The target is transcription factor AP-2 from Strongyloidea nematodes. Its site combines helices and adjoining loops, with hydrophobic patches lying among arginines and glutamines.

Target sequence: MSECRLQLALLILQVYCTVPGRTSLLSSTTKYRVTVGEIQRRISPPECLNASLLGGILRRAKSKDGGKTLRDSLKKIGLTLPAGRRKQANVTAWTALVEEEAVHMAKDFALVCEKEFHAREIGIYLTKASLSIDQDLIKRRTMLENSKKIVSELCDLLSADRTPLTPFIAFTRPTITLDPNVQQHLSHYTLMTHGFGGVAMVAVLESVKGVIEESIKYLDRTCSQTMYIPYNIR

Starting nanobody: EVQLVESGGGLVQAGGSLRLSCVASGIDFLSPVMAWYRQPPGNERDWVATIFFQLSDYADSVKGRFTVSRDNAKNTLYLQMNSLEPEDTATYYCWDYELGIWGQGTLVTVSS

Here is the predicted structure of the unmutated complex.
């Protein structure tokens, strides 16, 4: 066990400030923590936030001196804001979301997908539509099983993402690692979505897998309930 | 192909200094979480230092003497080693936590 890694982990997890939620109906009712780790991630590549944007996100830059005060505060904890020459990522509405809120939104999205996306009815509908064109139940079931495997492989890949959103992920050595180029692309995606993207993608893939599973259940019930006499029984 | 290549090792007398480099190739930018490890002769790899974006931490045995840094424009991780002691003799490896890859190592020998 490395005691030195614990000290770095504690600093990275330290709360720098809290901010009101951007998606709240009353902006003062839900507050989200901004850690030292979030600030270092977002002022670093690929996002490279400048003092003005970071100050706005942290609700500190009301005056012309706000950027200087923010820069000084960050220097006291060992963080250096980029000079104005570094390429900053394009500003979107997403830029305003701190990581804790983005992850909260992704988890809520996953719950809404689970509760409100009617995979059973959709799976039955799509299966009936397919069978109206091609009545080969075995062919359809095989296609569905193969599709489910591909969807599961994608979920597993996203779950193996090692983007360092927390020091626990960064300092824990997993038994499985992705191809380096794939991991680097995932890291870019995860950092630019503030932790939302992986969770939300898995939620969508789980919904797709639900449609596939309900389709297979429908086929299995239809096969077992249909009195089919093979040609070779005479 | 992504590769990490260490350089800068060699023979140095106690009290001397060396600067190790780890160049990452085959990637668009240096991974944000990287580390240095070392393997003394006949022993297992020991953690030396980690850089986490802009923040760093060190093993107690090297704290105050070693400094990890990065140059993202050159895709290079550095280890500045000062006040070297014979106990620092080892093969030094860079490690990328996200990609799970090691460099080939560079030998540092500190003579008394």
């Amino acid at each position: 066990m490395s005691e030195c890694r614990l000290q770095l982990a504690l600093l990275i997890l330290q709360v720098y400030c809290t901010v009101p939620g951007r998606t709240s109906l009353l902006s003062s009712t839900t507050k989200y923590r901004v850690t030292v780790g979030e600030i270092q991630r977002r002022i670093s590549p690929p996002e490279c936030l400048n003092a003005s944007l970071l100050g706005g996100i942290l609700r500190r830059a009301k005056s012309k001196d706000g950027g200087k005060t923010l820069r000084d505060s960050l220097k006291k904890i060992g963080l250096t804001l980029p000079a104005g020459r570094r390429k900053q990522a394009n500003v979107t509405a997403w830029t305003a979301l701190v990581e804790e809120e983005a992850v909260h939104m992704a988890k809520d999205f996953a719950l809404v997908c689970e509760k409100e996306f009617h995979a059973r009815e959709i799976g039955i509908y799509l299966t009936k539509a397919s069978l109206s064109i091609d009545q080969d139940l075995i062919k359809r079931r095989t296609m569905l099983e193969n599709s489910k495997k591909i969807v599961s492989e994608l979920c597993d890949l996203l779950s193996a993402d090692r983007t360092p959103l927390t020091p626990f992920i960064a300092f824990t050595r997993p038994t499985i690692t992705l191809d380096p180029n794939v991991q680097q692309h995932l890291s870019h995606y995860t950092l630019m979505t503030h932790g939302f993207g992986g969770v939300a993608m898995v939620a969508v893939l789980e919904s797709v897998k639900g449609v596939i599973e309900e389709s297979i259940k429908y086929l299995d019930r239809t096969c077992s309930q249909t009195m089919y006499i093979p040609y070779n029984i005479r | 192909e992504v590769q990490l290549v260490e350089s800068g090792g060699g023979l140095v007398q106690a009290g001397g200094s060396l600067r190790l480099s780890c160049v990452a190739s085959g990637i668009d930018f240096l991974s944000p979480v990287m580390a240095w490890y070392r393997q003394p002769p006949g022993n297992e790899r020991d953690w030396v230092a980690t850089i986490f974006f802009q923040l760093s931490d060190y093993a107690d045995s090297v704290k105050g003497r070693f400094t990890v840094s990065r140059d993202n424009a050159k895709n290079t991780l550095y280890l500045q080693m000062n006040s070297l002691e014979p106990e620092d003799t080892a093969t030094y490896y860079c490690w990328d936590y996200e990609l799970g890859i090691w460099g080939q190592g560079t030998l540092v020998t500190v003579s008394s």

All structures and effects described here come from a prediction model, not from measurement. Numbering is sequential along each chain, without an antibody scheme. Each mutant is compared with the baseline, the best design so far, and mutations are always in the binder.

## Positions 27, 28 and 99

Proline in place of Ile27, threonine in place of Asp28 and valine in place of Leu99 are predicted to be very damaging. In the baseline, both CDR1 residues meet target Gln184, while Leu99 in CDR3 rests on target Pro180 and Gln183. The mutant cannot be placed reliably, and no single mutation can be blamed.

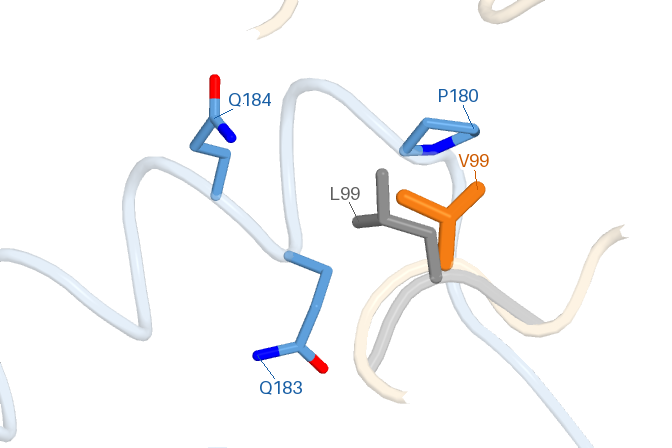
Valine (orange) in place of Leu99 (gray), overlaid on the baseline pose beside target Pro180, Gln183 and Gln184 (blue). These views use one predicted model apiece and draw its polar contacts as dashes; the text goes by what most predictions agree on, which may be fewer bonds.

## Positions 27, 97 and 98

With proline in place of Ile27, tryptophan in place of Tyr97 and arginine in place of Glu98, the modelled interaction gets much weaker. Tyr97 originally hydrogen-bonds to target Arg5 and Arg162, and Glu98 to target Ser187. No dependable pose emerges; added bulk, positive charge near target Arg162 or the proline could be responsible.

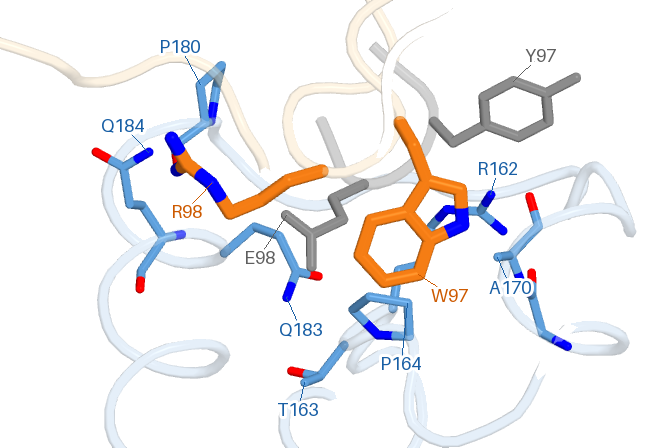
Tryptophan and arginine in place of Tyr97 and Glu98, overlaid on the baseline pose near target Arg162 and Ala170.

## Position 54

Threonine in place of Gln54 is expected to reduce affinity sharply. This CDR2 glutamine touches target Leu79 and hydrogen-bonds to the backbone of target Thr80. Threonine may be too short to do so, though the mutant's placement is uncertain.

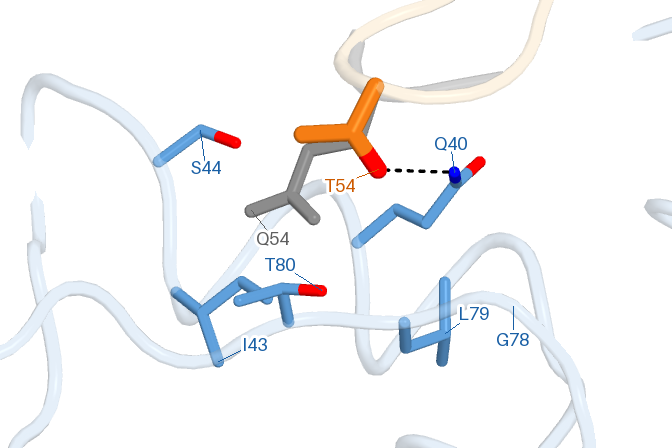
Threonine in place of Gln54, near target Leu79 and Thr80.

## Positions 32, 55 and 95

A mutant with valine in place of Pro32, threonine in place of Leu55 and glutamine in place of Trp95 is far less likely to bind, by the model. Pro32 lies against target Pro164, Leu55 nestles among target Leu8, Leu11 and Leu79, and Trp95 has no consistent partner. Polar threonine may suit those leucines poorly, but there is no trustworthy pose to check.

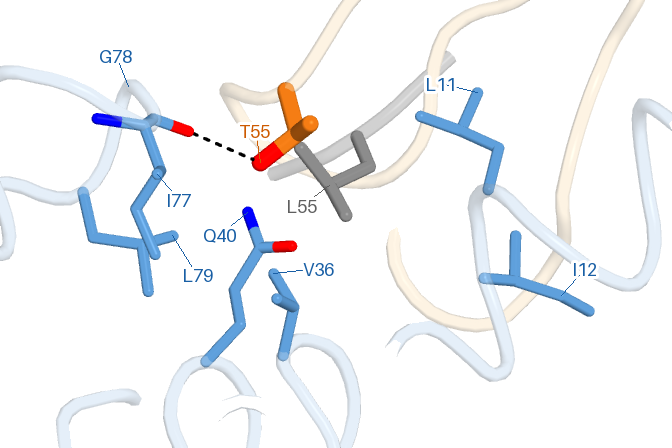
Threonine in place of Leu55, near target Leu11, Gln40 and Leu79.

## Positions 27, 97 and 101

Alanine in place of Ile27, leucine in place of Tyr97 and methionine in place of Ile101 greatly weaken the modelled interaction, leaving the pose unresolved. Alanine offers target Gln184 less surface, and leucine lacks a hydroxyl for target Arg5; either could matter. Ile101 only grazes target Pro180.

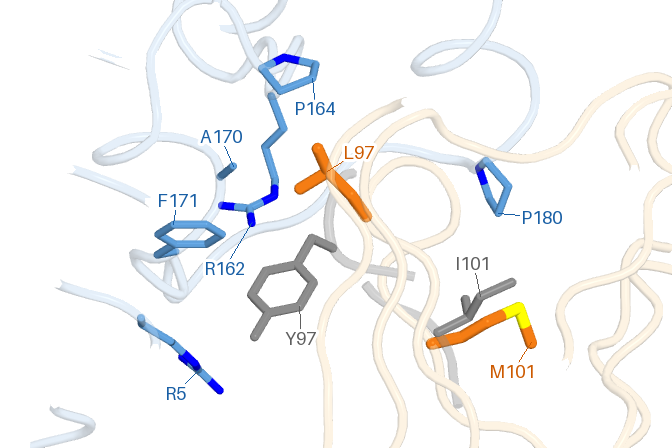
Leucine and methionine in place of Tyr97 and Ile101, overlaid on the baseline pose near target Arg5 and Pro180.

## Position 99

Methionine in place of Leu99 is predicted to be severely damaging. Leucine's fit against target Pro180 and Gln183 gives way to no convincing arrangement. Both side chains are hydrophobic, so shape probably matters here.

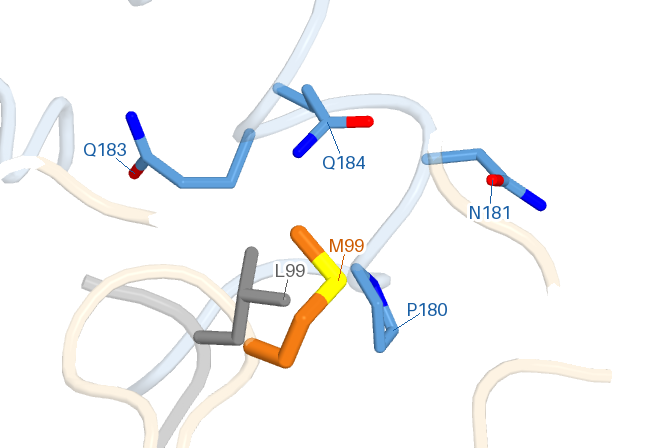
Methionine in place of Leu99, overlaid on the baseline pose beside target Pro180 and Gln183.

## Positions 29 and 52

Tyrosines in place of Phe29 and Phe52 are expected to enhance affinity, and both enter the baseline. Residue 29 moves from target Gln184 to target Pro45 and Pro46. Residue 52 stays against target Ile12 and Ala170, adds Phe171, and trades a backbone hydrogen bond with target Gln40 for bonds to Arg41 and the Pro164 backbone. Its hydroxyl seems to suit the polar rim of this hydrophobic patch, although either mutation could supply the gain.

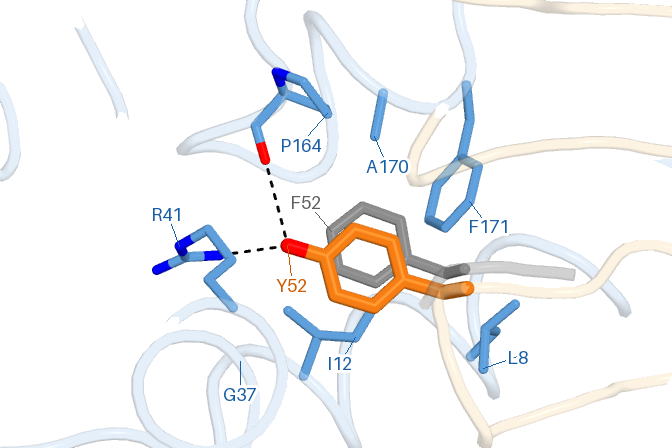
Tyrosine in place of Phe52, among target Ile12, Arg41, Pro164 and Phe171.

## Position 32

Asparagine in place of Pro32 is predicted to be tolerated, with no real gain, so proline stays. Contact with target Pro164 gives way to a light brush with Pro45 and Leu191. Binder Tyr29 returns to target Gln184 and binder Phe53 reaches target Pro164, perhaps compensating.

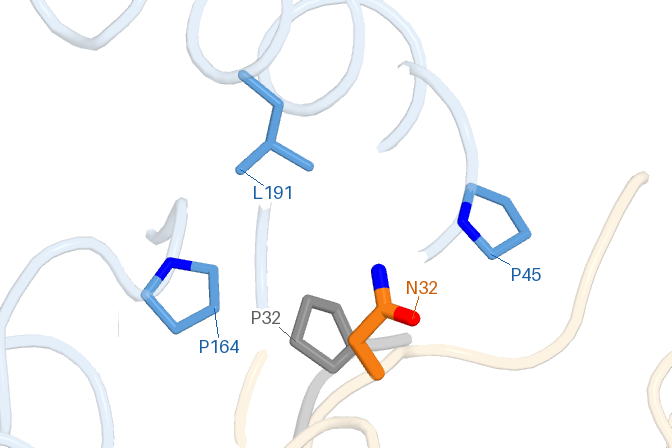
Asparagine in place of Pro32, near target Pro45, Pro164 and Leu191.

## Positions 55, 58 and 100

With threonine in place of Leu55, isoleucine in place of Tyr58 and serine in place of Gly100, binding is much less likely, by the model, and the pose is doubtful. Of these baseline residues, only Leu55 has substantial contacts, with target Leu11 and Gln40. Suspicion again falls on threonine, but it is not tested alone.

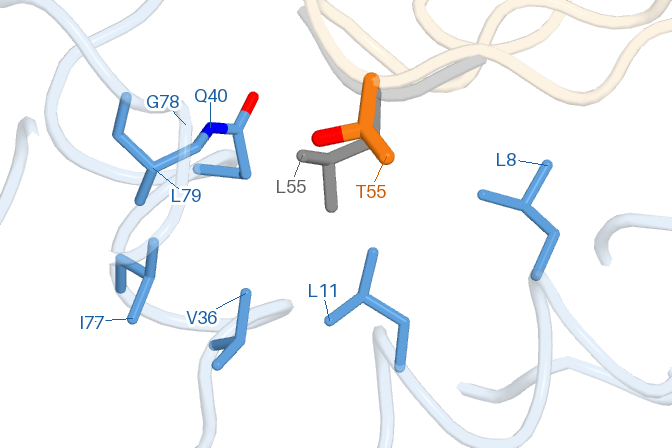
Threonine in place of Leu55, overlaid on the baseline pose near target Leu11 and Gln40.

## Positions 27 and 52

Leucine in place of Ile27 and arginine in place of Tyr52 are expected to reduce affinity greatly. The model cannot settle on a pose. Arginine would bring positive charge near target Ile12 and Arg41, a plausible mismatch, while leucine may disturb the contact with target Gln184.

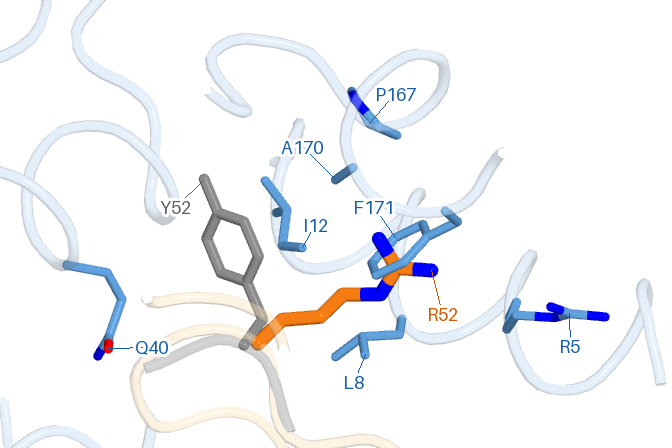
Arginine in place of Tyr52, overlaid on the baseline pose near target Ile12 and Phe171.

## Position 52

The modelled interaction gets weaker with leucine in place of Tyr52. Leucine still touches target Ile12 but loses Ala170, Phe171 and the tyrosine's hydrogen bonds. Hydrophobicity alone apparently does only part of the job.

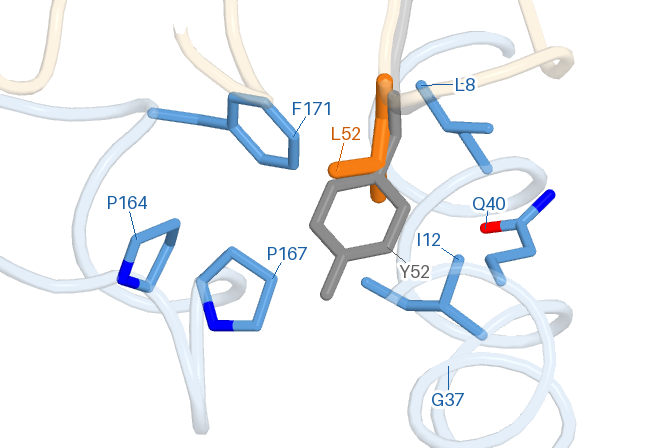
Leucine in place of Tyr52, near target Ile12, Pro164 and Phe171.

## Positions 32 and 52

Leucines in place of Pro32 and Tyr52 are predicted to be very damaging. Leu32 meets target Arg41 instead of Pro164, and Leu52 touches target Ile12 and Gln40 without hydrogen bonding. The loss exceeds that from Leu52 alone, suggesting that Leu32 adds a cost in this setting.

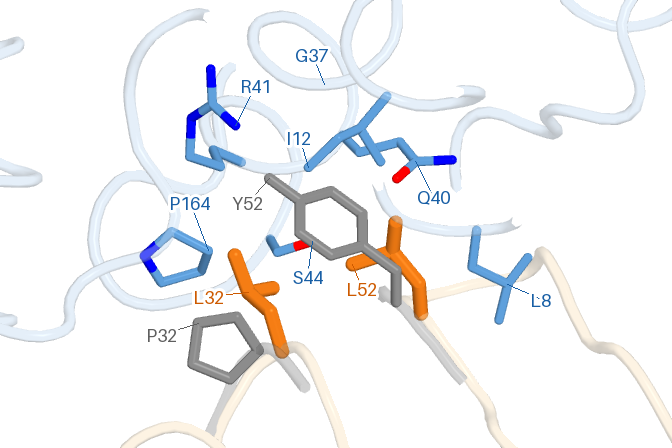
Leucines in place of Pro32 and Tyr52, near target Ile12, Arg41 and Pro164.

## Position 52 again

Valine in place of Tyr52 makes the nanobody far less likely to bind, by the model. Valine reaches only target Leu8, and binder Val33 loses target Ala170 and Phe171. Shorter than leucine, it probably leaves more of the patch uncovered.

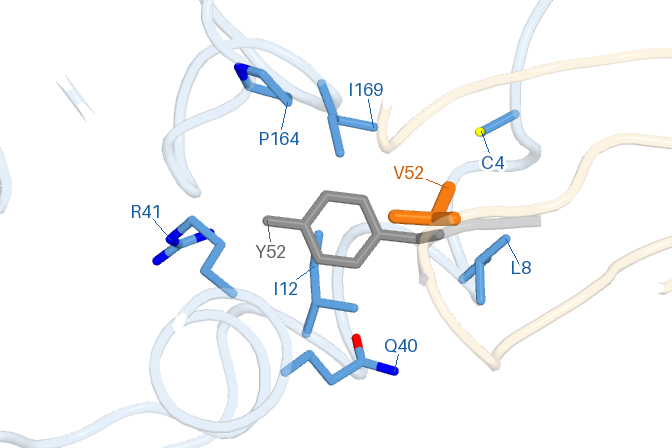
Valine in place of Tyr52, near target Leu8 and Ile12.

## Position 98

Leucine in place of Glu98 is predicted to be advantageous and joins the baseline. It keeps contact with target Arg162 and Gln183 and rests against Ser187 instead of hydrogen-bonding to it. Binder Tyr29 also gains a hydrogen bond to target His188. Despite the nearby arginine, nonpolar packing may matter more here than negative charge.

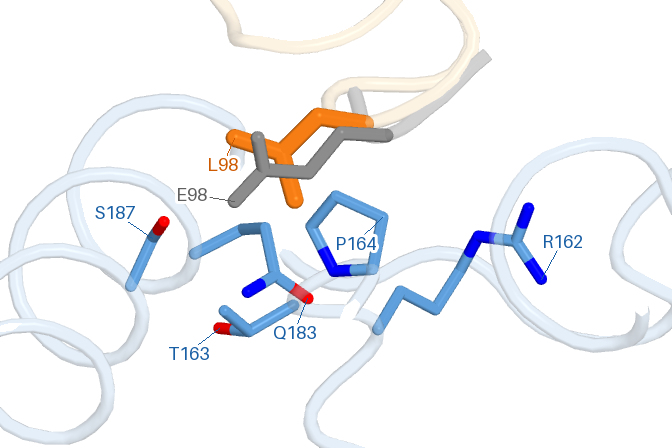
Leucine in place of Glu98, beside target Arg162, Gln183 and Ser187.

## Position 53

With arginine in place of Phe53, the modelled interaction gets much weaker. The ring lies across target Gln40, Arg41 and Ser44, whereas arginine merely skims target Ile77 and Gly78 in a shifted pose. Ring loss and repulsion from target Arg41 are plausible causes.

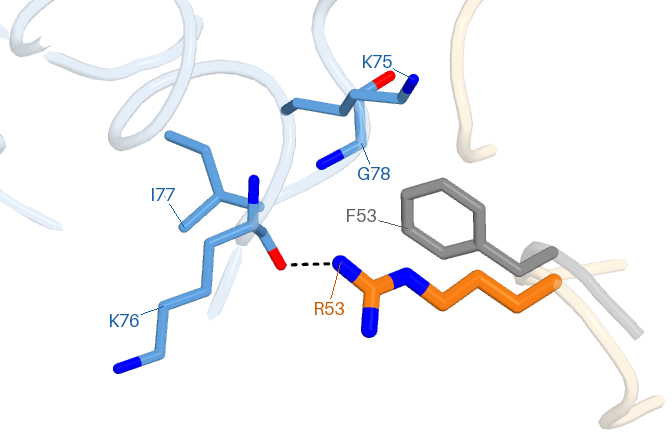
Arginine in place of Phe53, with the baseline overlaid on the new pose near target Ile77 and Gly78.

## Positions 53, 57 and 97

Tyrosine in place of Phe53, glutamate in place of Asp57 and glutamine in place of Tyr97 are expected to enhance affinity, and all are carried forward. Tyr53 preserves the ring's contacts. Where Asp57 only touches target Leu8, the longer Glu57 also meets target Arg5 and hydrogen-bonds to the backbone of Gln7 and Leu8. Gln97 exchanges target Phe171 for Ala170 and bonds to the backbone of target Arg162 and Ile169. Reaching these backbone groups may explain the gain, but no mutation is isolated.

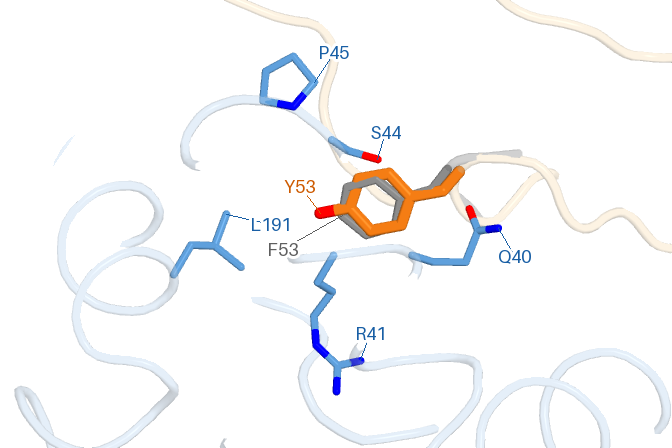
Tyrosine in place of Phe53, against target Gln40, Arg41 and Ser44.

## Positions 54, 57 and 98

Histidine in place of Gln54, with isoleucines in place of Glu57 and Leu98, is predicted to be damaging. His54 loses target Thr80. Ile57 touches target Cys4 and Leu8 without glutamate's hydrogen bonds, and Ile98 exchanges target Ser187 for Pro164. The lost polar contacts in CDR2 may outweigh new hydrogen bonds from CDR3.

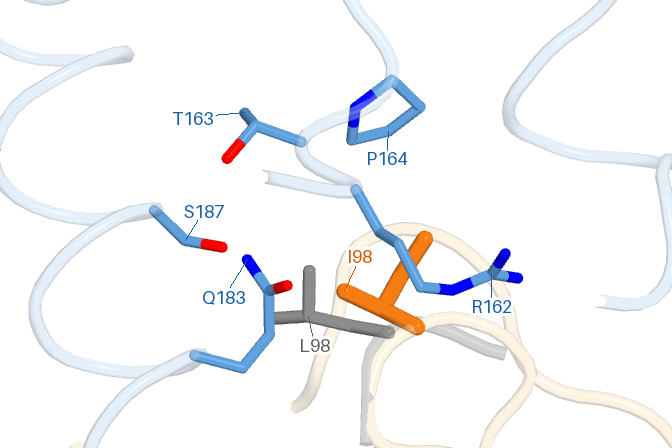
Isoleucine in place of Leu98, near target Arg162, Pro164 and Gln183.

## What the predictions favor

The best design carries Tyr29, Tyr52, Tyr53, Glu57, Gln97 and Leu98, and its modelled interaction is far stronger than the starting nanobody's.

Final sequence: EVQLVESGGGLVQAGGSLRLSCVASGIDYLSPVMAWYRQPPGNERDWVATIYYQLSEYADSVKGRFTVSRDNAKNTLYLQMNSLEPEDTATYYCWDQLLGIWGQGTLVTVSS

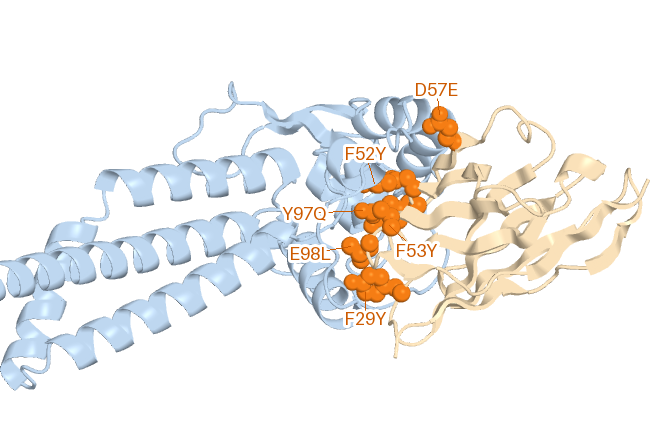
The final complex, with the target pale blue, the binder pale orange and mutated side chains as orange spheres.

In CDR2, the predictions favor tyrosine at 52, combining hydrophobic packing with hydrogen bonding, an aromatic ring at 53, glutamine at 54 and probably leucine at 55. In CDR3 they favor leucines at 98 and 99, around target Gln183. Glu57 and Gln97, polar side chains that reach the target's backbone, are supported only in combination with other mutations, as is Tyr29. Position 32 accepts proline or asparagine.

The predictions argue against smaller aliphatic residues at 52, arginine facing target Arg41, and even modest-looking changes such as threonine at 54 or methionine at 99.